# Editing a nanobody against a pyrin domain

The surface this nanobody covers is mostly helical, with an exposed tryptophan and a methionine among polar and acidic side chains. It belongs to a pyrin domain-containing protein from Catarrhini.

Target sequence: MTSPQLEWTLQTLLEQLNEDELKSFKSLLRALPLEDVLQQTRWSEVEEADGKKLAEILIHTSSENWIRSATVTVLEEMNLTELCKMAKAEMLVRPPP

Starting nanobody: QVQLVESGGGLVQAGGSLRLSCAASGIISSIIGMGWYRQAPGKERELVAGIVIRRGVTYYADSVKGRFTISRDNAKNTVYLQMNSLKPEDTAVYYCAALTLDPLKSIYWGQGTQVTVSS

Folding the sequences together gives this model.
């Protein structure tokens, strides 16, 4: 719903990834059609980012709809079934009132 | 299934402090993050602070940075929100939330605890 909630959810998901998985996530993310500001971002910044920093970069460079779709797409491609199910549920579903 | 029980809310004067607690029980191994949300009358529920359970990495909303601290105990079943330098705009019902890898439900909520800050 809000950018703080999306950022924290994204950070929490990314922090579940080990080093190799985070590297794969970044590689697959780069292969997607990037929005303009993210496309202009120095990719070395992304490659050096941990989960918290990557979530911060994405929130500041990309629309929430793009982030939601991209995260689910990449997690599916990585066959990370549990994380993907959580991403679909939390990123596509609003919190209760 | 996860159950969350908050405590520690109450009435406090501006400039004061409160410490909220949230105890988790049930299938706690599925919890990957815990956080505090708040909802003031007439406003949407908003994230205040969050912590990644395994790594302890934290998140804070801009409105509370430097004043609020989220932490967890060594048993990792309870998280705390230390609220310092409280302001009347911090008045809200505070809800504990748990993000989970449970295939049936990705987020669990507590019942909420009222925090009221008088000027």

Structures and outcomes here are computed rather than measured, with each edit's effect inferred from how a prediction model scores the interface. Numbering is sequential along each chain, not by an antibody scheme. Edited residues always belong to the binder, and the starting nanobody is the first running best.

## Design 1: T100→A, S106→A

Problem: In CDR3, T100 grazes target M86 and S106 rests against target E90. What happens without their hydroxyls?

Solution: Predicted binding is greatly reduced, and the model cannot place the binder reliably. A hydroxyl beside acidic E90 may matter, but either edit could be responsible.

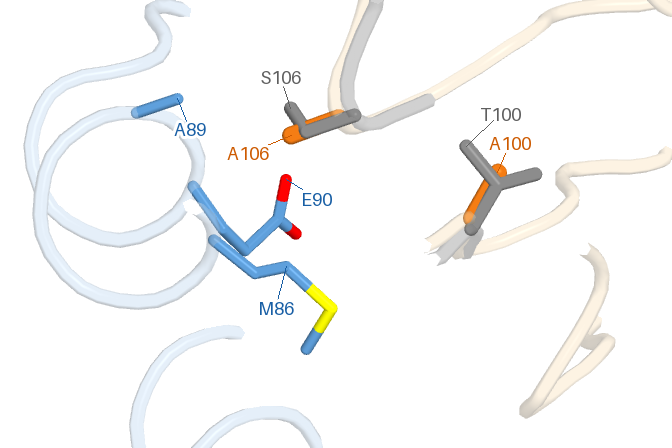
S106→A and T100→A near target M86, A89 and E90, with old side chains gray, new ones orange and target residues blue. Throughout, dashed lines are the polar contacts of just the one model drawn; the text follows the consensus of the predictions, so the two can differ.

## Design 2: I32→Y, L99→F, I107→L

Problem: I32 in CDR1 meets target T12 and Q16. In CDR3, L99 meets target W8, T12, M86 and E90, and I107 meets E90. How do two aromatics and a leucine fare?

Solution: Predicted affinity falls sharply, with no dependable binding mode. The rings may be too bulky beside T12.

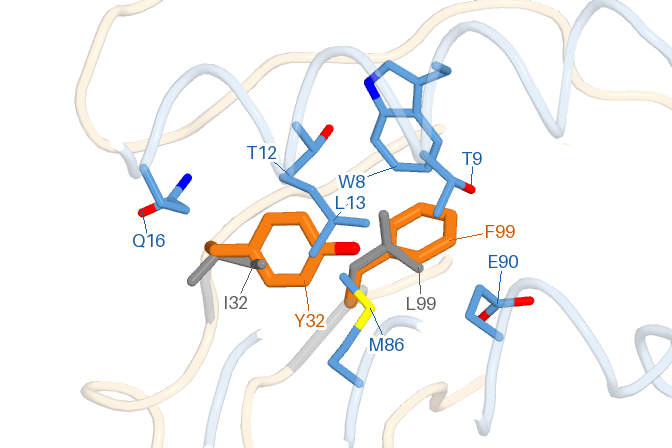
I32→Y and L99→F overlaid on the earlier pose, near target W8, T12, Q16 and M86.

## Design 3: Y59→R, L101→A

Problem: Y59 in CDR2 covers target P4, E7 and W8, while L101 in CDR3 meets target E82, L83 and M86. What do arginine and alanine do here?

Solution: The design is far inferior by the score, and its placement is uncertain. Losing the ring against P4 and W8 plausibly outweighs any attraction to E7, though L101 also shrinks.

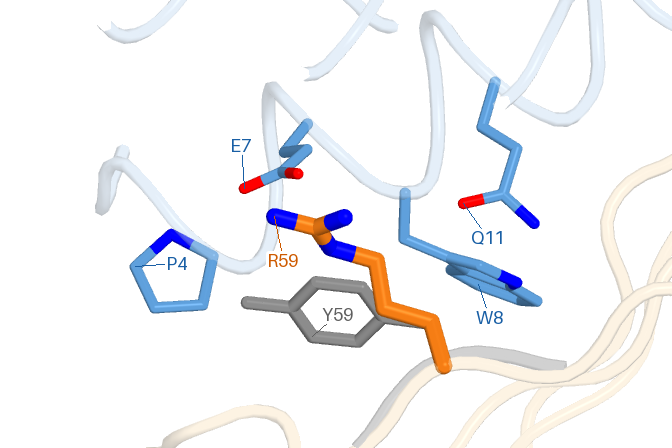
Y59→R overlaid on the earlier pose, near target P4, E7 and W8.

## Design 4: G33→A, L101→R, I107→S

Problem: G33 in CDR1 skims target W8 and T12. L101 lies against target E82, L83 and M86, and I107 against E90. How does this trio fare?

Solution: Predicted binding is improved, and this becomes the running best. A33 sets its methyl against W8, while R101 and S107 make only light contact. Binder Y37 gains a hydrogen bond to target Q5. Binder V52 trades T12 for W8, which binder L99 leaves. Filling space beside W8 may help, as may polar groups near the glutamates; no edit is isolated.

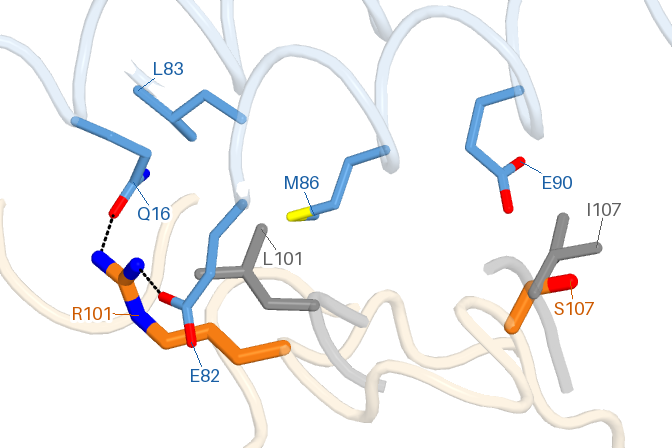
L101→R and I107→S near target E82, M86 and E90.

## Design 5: R55→K, S106→T

Problem: R55 in CDR2 forms a salt bridge with target E15, and S106 now hydrogen-bonds to target E90. Do conservative swaps matter?

Solution: Predicted affinity rises, and both edits join the running best. K55 keeps the bridge and bonds to the E15 backbone. T106 keeps its hydrogen bond and also reaches target A89. Either addition could contribute.

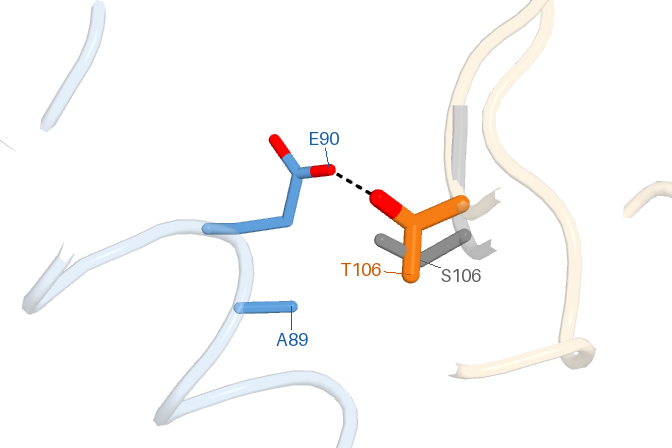
S106→T near target A89 and E90.

## Design 6: I32→F, I51→L, T58→N

Problem: I32 contacts target T12, Q16 and M86. In CDR2, I51 grazes target W8, and the T58 backbone hydrogen-bonds to target Q11 and K52. What follows from replacing all three?

Solution: Modelled binding is much reduced, with no trustworthy arrangement. An aromatic at 32 is again a suspect, though asparagine could also disturb the backbone at 58.

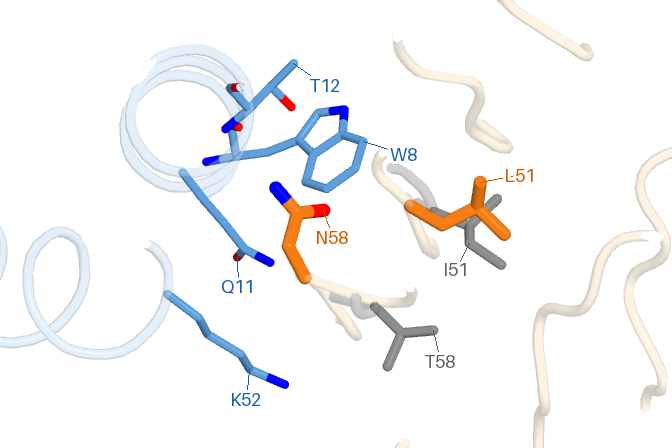
T58→N and I51→L overlaid on the earlier pose, near target W8, Q11 and K52.

## Design 7: Y59→G, L99→N

Problem: Y59 covers target P4, E7 and W8, and L99 touches target T12, M86 and E90. How do smaller residues fare?

Solution: Predicted affinity drops steeply, and the binder finds no convincing position. Both edits remove nonpolar surface, a likely cost beside W8 and M86.

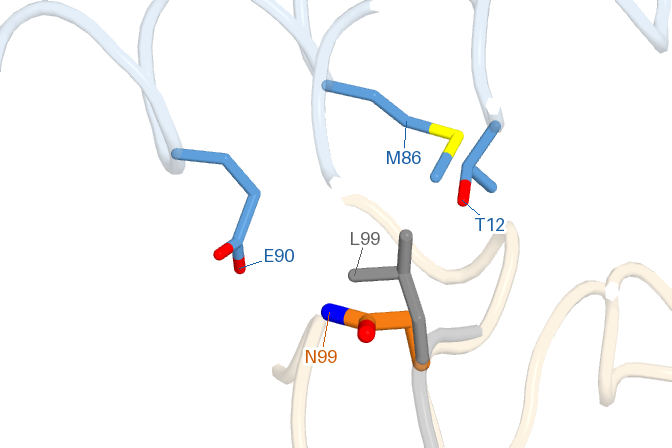
L99→N overlaid on the earlier pose, near target T12, M86 and E90.

## Design 8: V52→Y, Y59→H

Problem: V52 in CDR2 sits against target W8 and E15, and Y59 also borders W8. What does changing both neighbours do?

Solution: By the score, the result is far inferior, its orientation unresolved. Tyrosine may crowd position 52, and histidine may cover too little at 59.

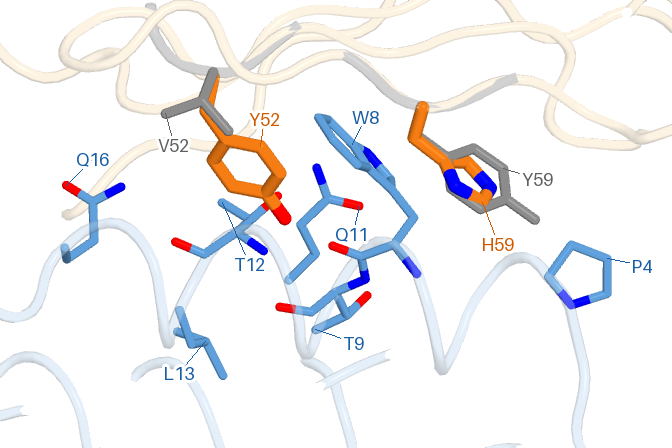
V52→Y and Y59→H overlaid on the earlier pose, near target P4, W8 and T12.

## Design 9: K55→R, P103→I

Problem: K55 pairs with target E15, while P103 in CDR3 brushes target K85. What comes of arginine and isoleucine?

Solution: Predicted binding is heavily reduced, leaving no reliable complex. Earlier designs accommodate R55, so suspicion falls on losing proline's constraint on the loop.

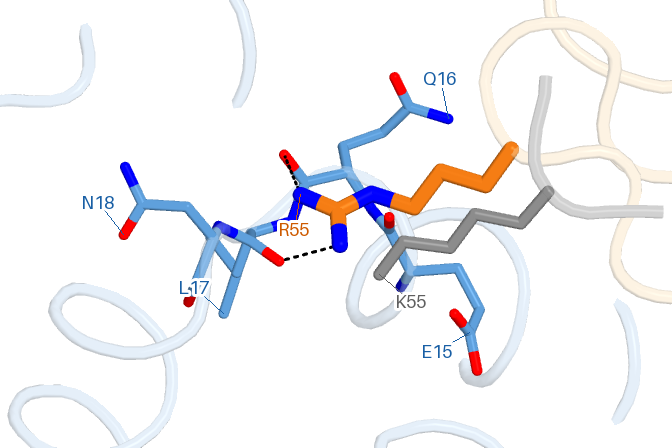
K55→R near target E15, Q16 and L17.

## Design 10: K55→N, L99→M

Problem: K55 makes a salt bridge with target E15, and L99 contacts target T12, M86 and E90. What do a neutral amide and a flexible methionine bring?

Solution: Predicted affinity rises, giving a new running best. N55 hydrogen-bonds to E15, and binder R54 gains a bond to the backbone of target L17. M99 keeps T12 and M86 but leaves E90. The salt bridge appears dispensable, and methionine may fit the nonpolar patch better, though the credit cannot be divided.

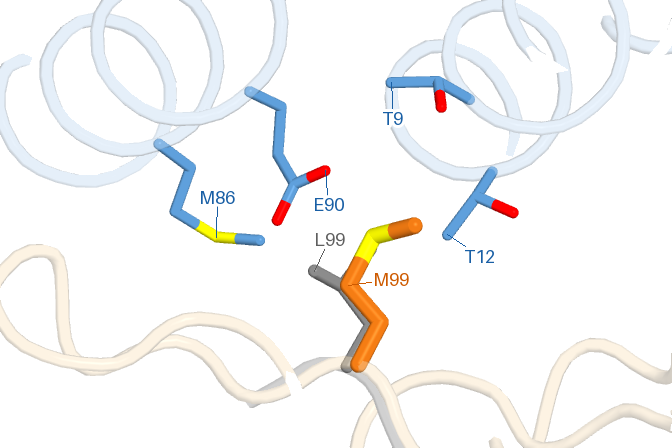
L99→M near target T12, M86 and E90.

## Design 11: I32→L, V52→N, V57→R

Problem: I32 touches target T12, Q16 and M86, V52 touches target W8 and E15, and V57 in CDR2 touches target E15 and K52. How does a more polar set fare?

Solution: Computed binding is greatly reduced. R57 forms salt bridges with target E15 and D50, and N52 bonds to E15, but L32 loses T12 and N52 loses W8. Hydrogen bonds from binder Y37, R54 and N55 also vanish. The new polar contacts apparently cannot repay these losses.

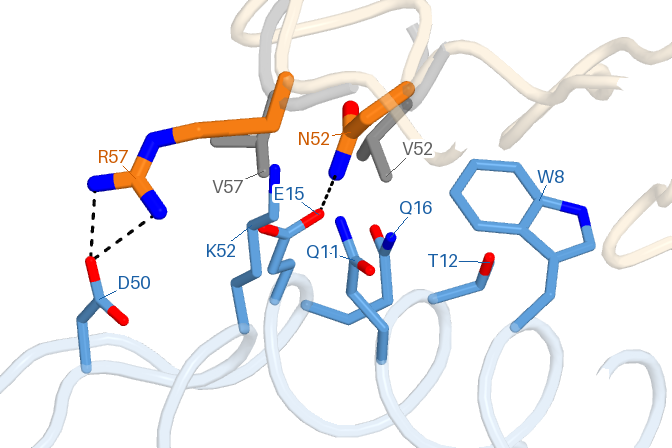
V57→R and V52→N near target W8, E15, D50 and K52.

## Design 12: G50→W, I51→S

Problem: G50 and I51 in CDR2 both skim target W8. What if one grows and the other shrinks?

Solution: The design scores as far inferior and cannot be positioned with confidence. Tryptophan may collide with W8, or serine may weaken the binder's core.

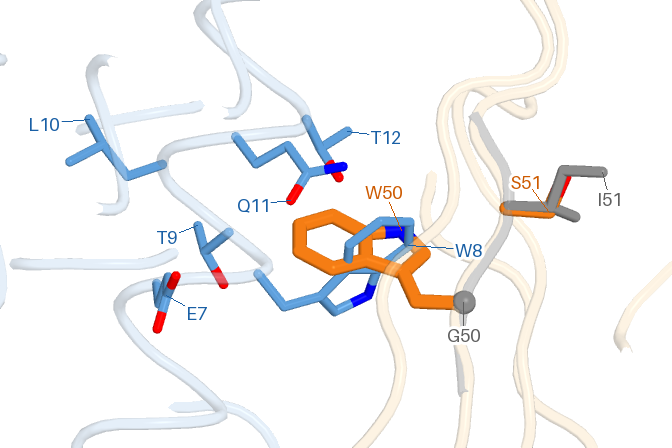
G50→W and I51→S overlaid on the earlier pose, near target W8, Q11 and T12.

## Design 13: G50→R, L104→F

Problem: G50 lies just beside target W8, while L104 in CDR3 has no lasting target contact. What does enlarging both do?

Solution: Predicted affinity plunges, and the binding mode is uncertain. Both large replacements at 50 accompany steep losses, suggesting little room there, although neither is tested alone.

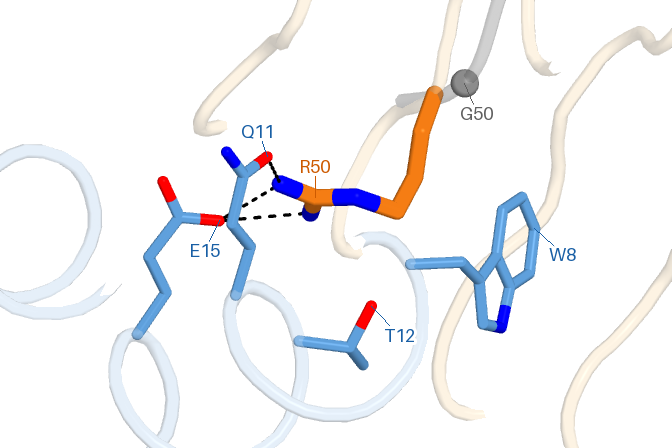
G50→R near target W8, Q11, T12 and E15.

## Design 14: R101→L, T106→S

Problem: R101 lightly touches target E82 and M86, and T106 hydrogen-bonds to target E90. What does restoring the starting residues do?

Solution: Predicted binding is essentially unchanged, so the running best stays. L101 rests on M86, and S106 keeps the E90 bond. Binder M99 gains target W8, while binder P103 loses target K85. Unless their effects cancel, R101 and T106 probably contribute little to the earlier gains.

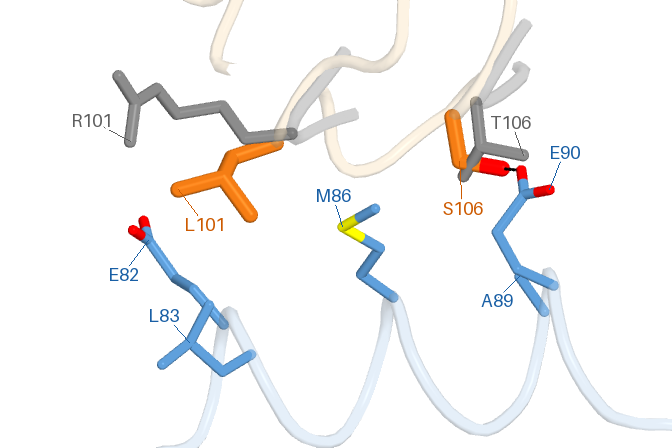
T106→S and R101→L near target E82, M86 and E90.

## Design 15: R54→K, S107→L

Problem: R54 in CDR2 hydrogen-bonds to the backbone of target E15 and L17, and S107 grazes target E90. How do lysine and leucine compare?

Solution: Expected affinity falls a long way. K54 bonds to the backbone of target Q16 instead, while L107 still only grazes E90. Lysine may be unable to span two backbone sites as arginine does, though leucine could share the blame.

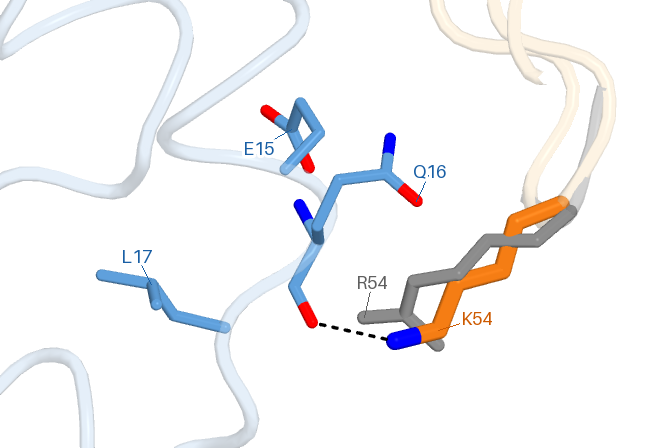
R54→K near target E15, Q16 and L17.

## Design 16: I51→L, V57→A

Problem: I51 brushes target W8, and V57 meets target E15 and K52. What do these nonpolar swaps change?

Solution: The score is about level, and the running best stands. L51 still brushes W8. A57 keeps E15 but loses K52, and binder N55 adds contact with E15. Both positions seem to tolerate modest changes, pointing to the other edits in design 6.

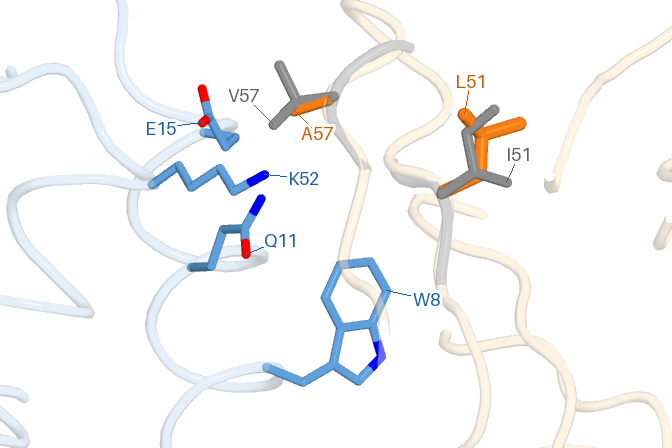
V57→A and I51→L near target W8, E15 and K52.

## Design 17: M99→L, T100→V, K105→P

Problem: M99 contacts target T12 and M86, T100 skims M86, and K105 makes no consistent target contact. How does this CDR3 fare?

Solution: Predicted binding is severely reduced, with no credible placement. L99 is accommodated earlier, so a loop distorted by proline or by losing the T100 hydroxyl seems likelier.

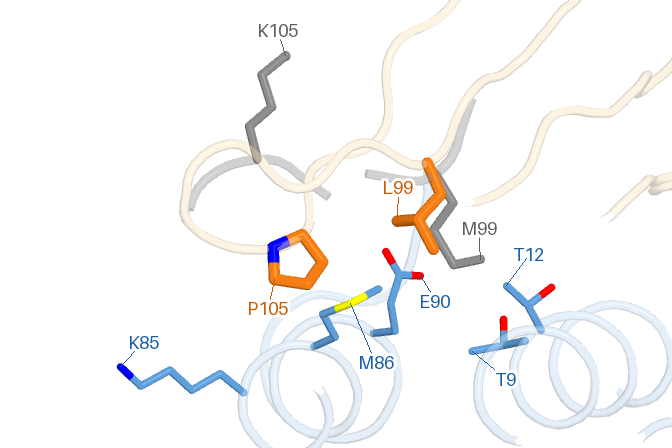
M99→L and K105→P overlaid on the earlier pose, near target T12, M86 and E90.

## Design 18: M34→V, R54→P

Problem: M34 in CDR1 grazes target W8, and R54 bonds to the backbone of target E15 and L17. What do valine and proline do?

Solution: Predicted affinity falls. V34 still grazes W8, but P54 has no persistent target contact. The lost hydrogen bonds are the likelier cause, though the edits are not separated.

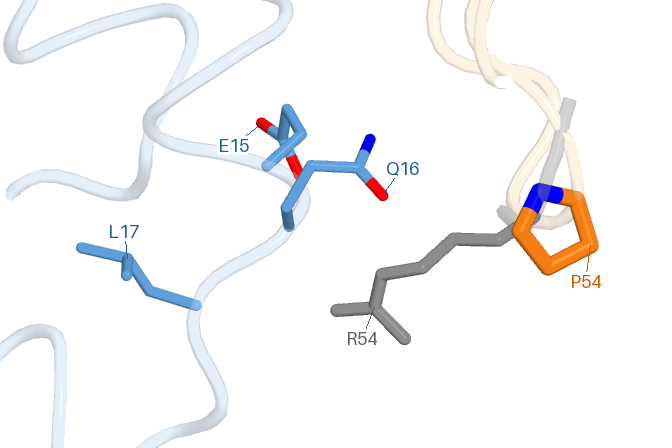
R54→P near target E15, Q16 and L17.

## The overall best

Design 10 is the overall best, far superior to the start by the score and with a confidently predicted interface. It carries G33→A, R55→N, L99→M, L101→R, S106→T and I107→S.

Final sequence: QVQLVESGGGLVQAGGSLRLSCAASGIISSIIAMGWYRQAPGKERELVAGIVIRNGVTYYADSVKGRFTISRDNAKNTVYLQMNSLKPEDTAVYYCAAMTRDPLKTSYWGQGTQVTVSS

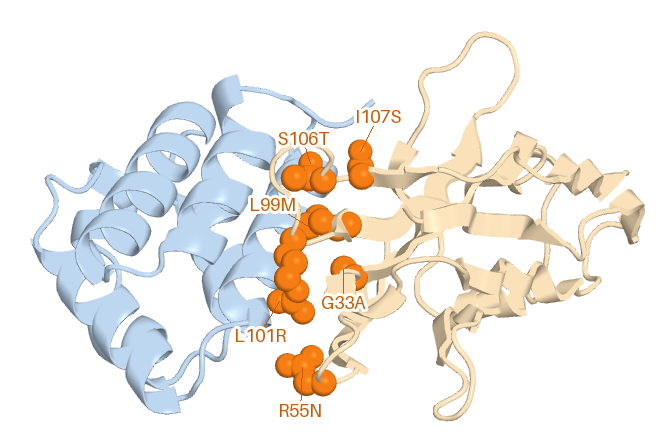
The final complex, with the target pale blue, the binder pale orange and side chains that differ from the start as orange spheres.

## What this target wants

The predictions favor a close nonpolar fit around target W8, supplied by binder A33, L47, V52 and Y59, with glycine at 50 leaving room. Target T12 and M86 suit aliphatic side chains, here binder I32 and M99.

Around these patches, they favor well-placed hydrogen bonds: binder Y37 to target Q5, R54 to the E15 and L17 backbone, N55 to E15, the T58 backbone to Q11 and K52, and a small hydroxyl residue at 106 to E90. Binder positions 51, 57 and 101 appear to allow some variation.

The predictions disfavor bulky residues at binder 32, 50 and 52, an aromatic or small polar residue at 99, replacing R54 or Y59, and removing or adding CDR3 prolines. Extra salt bridges do not appear to compensate for a disturbed fit. Every design combines edits, so these preferences remain inferences.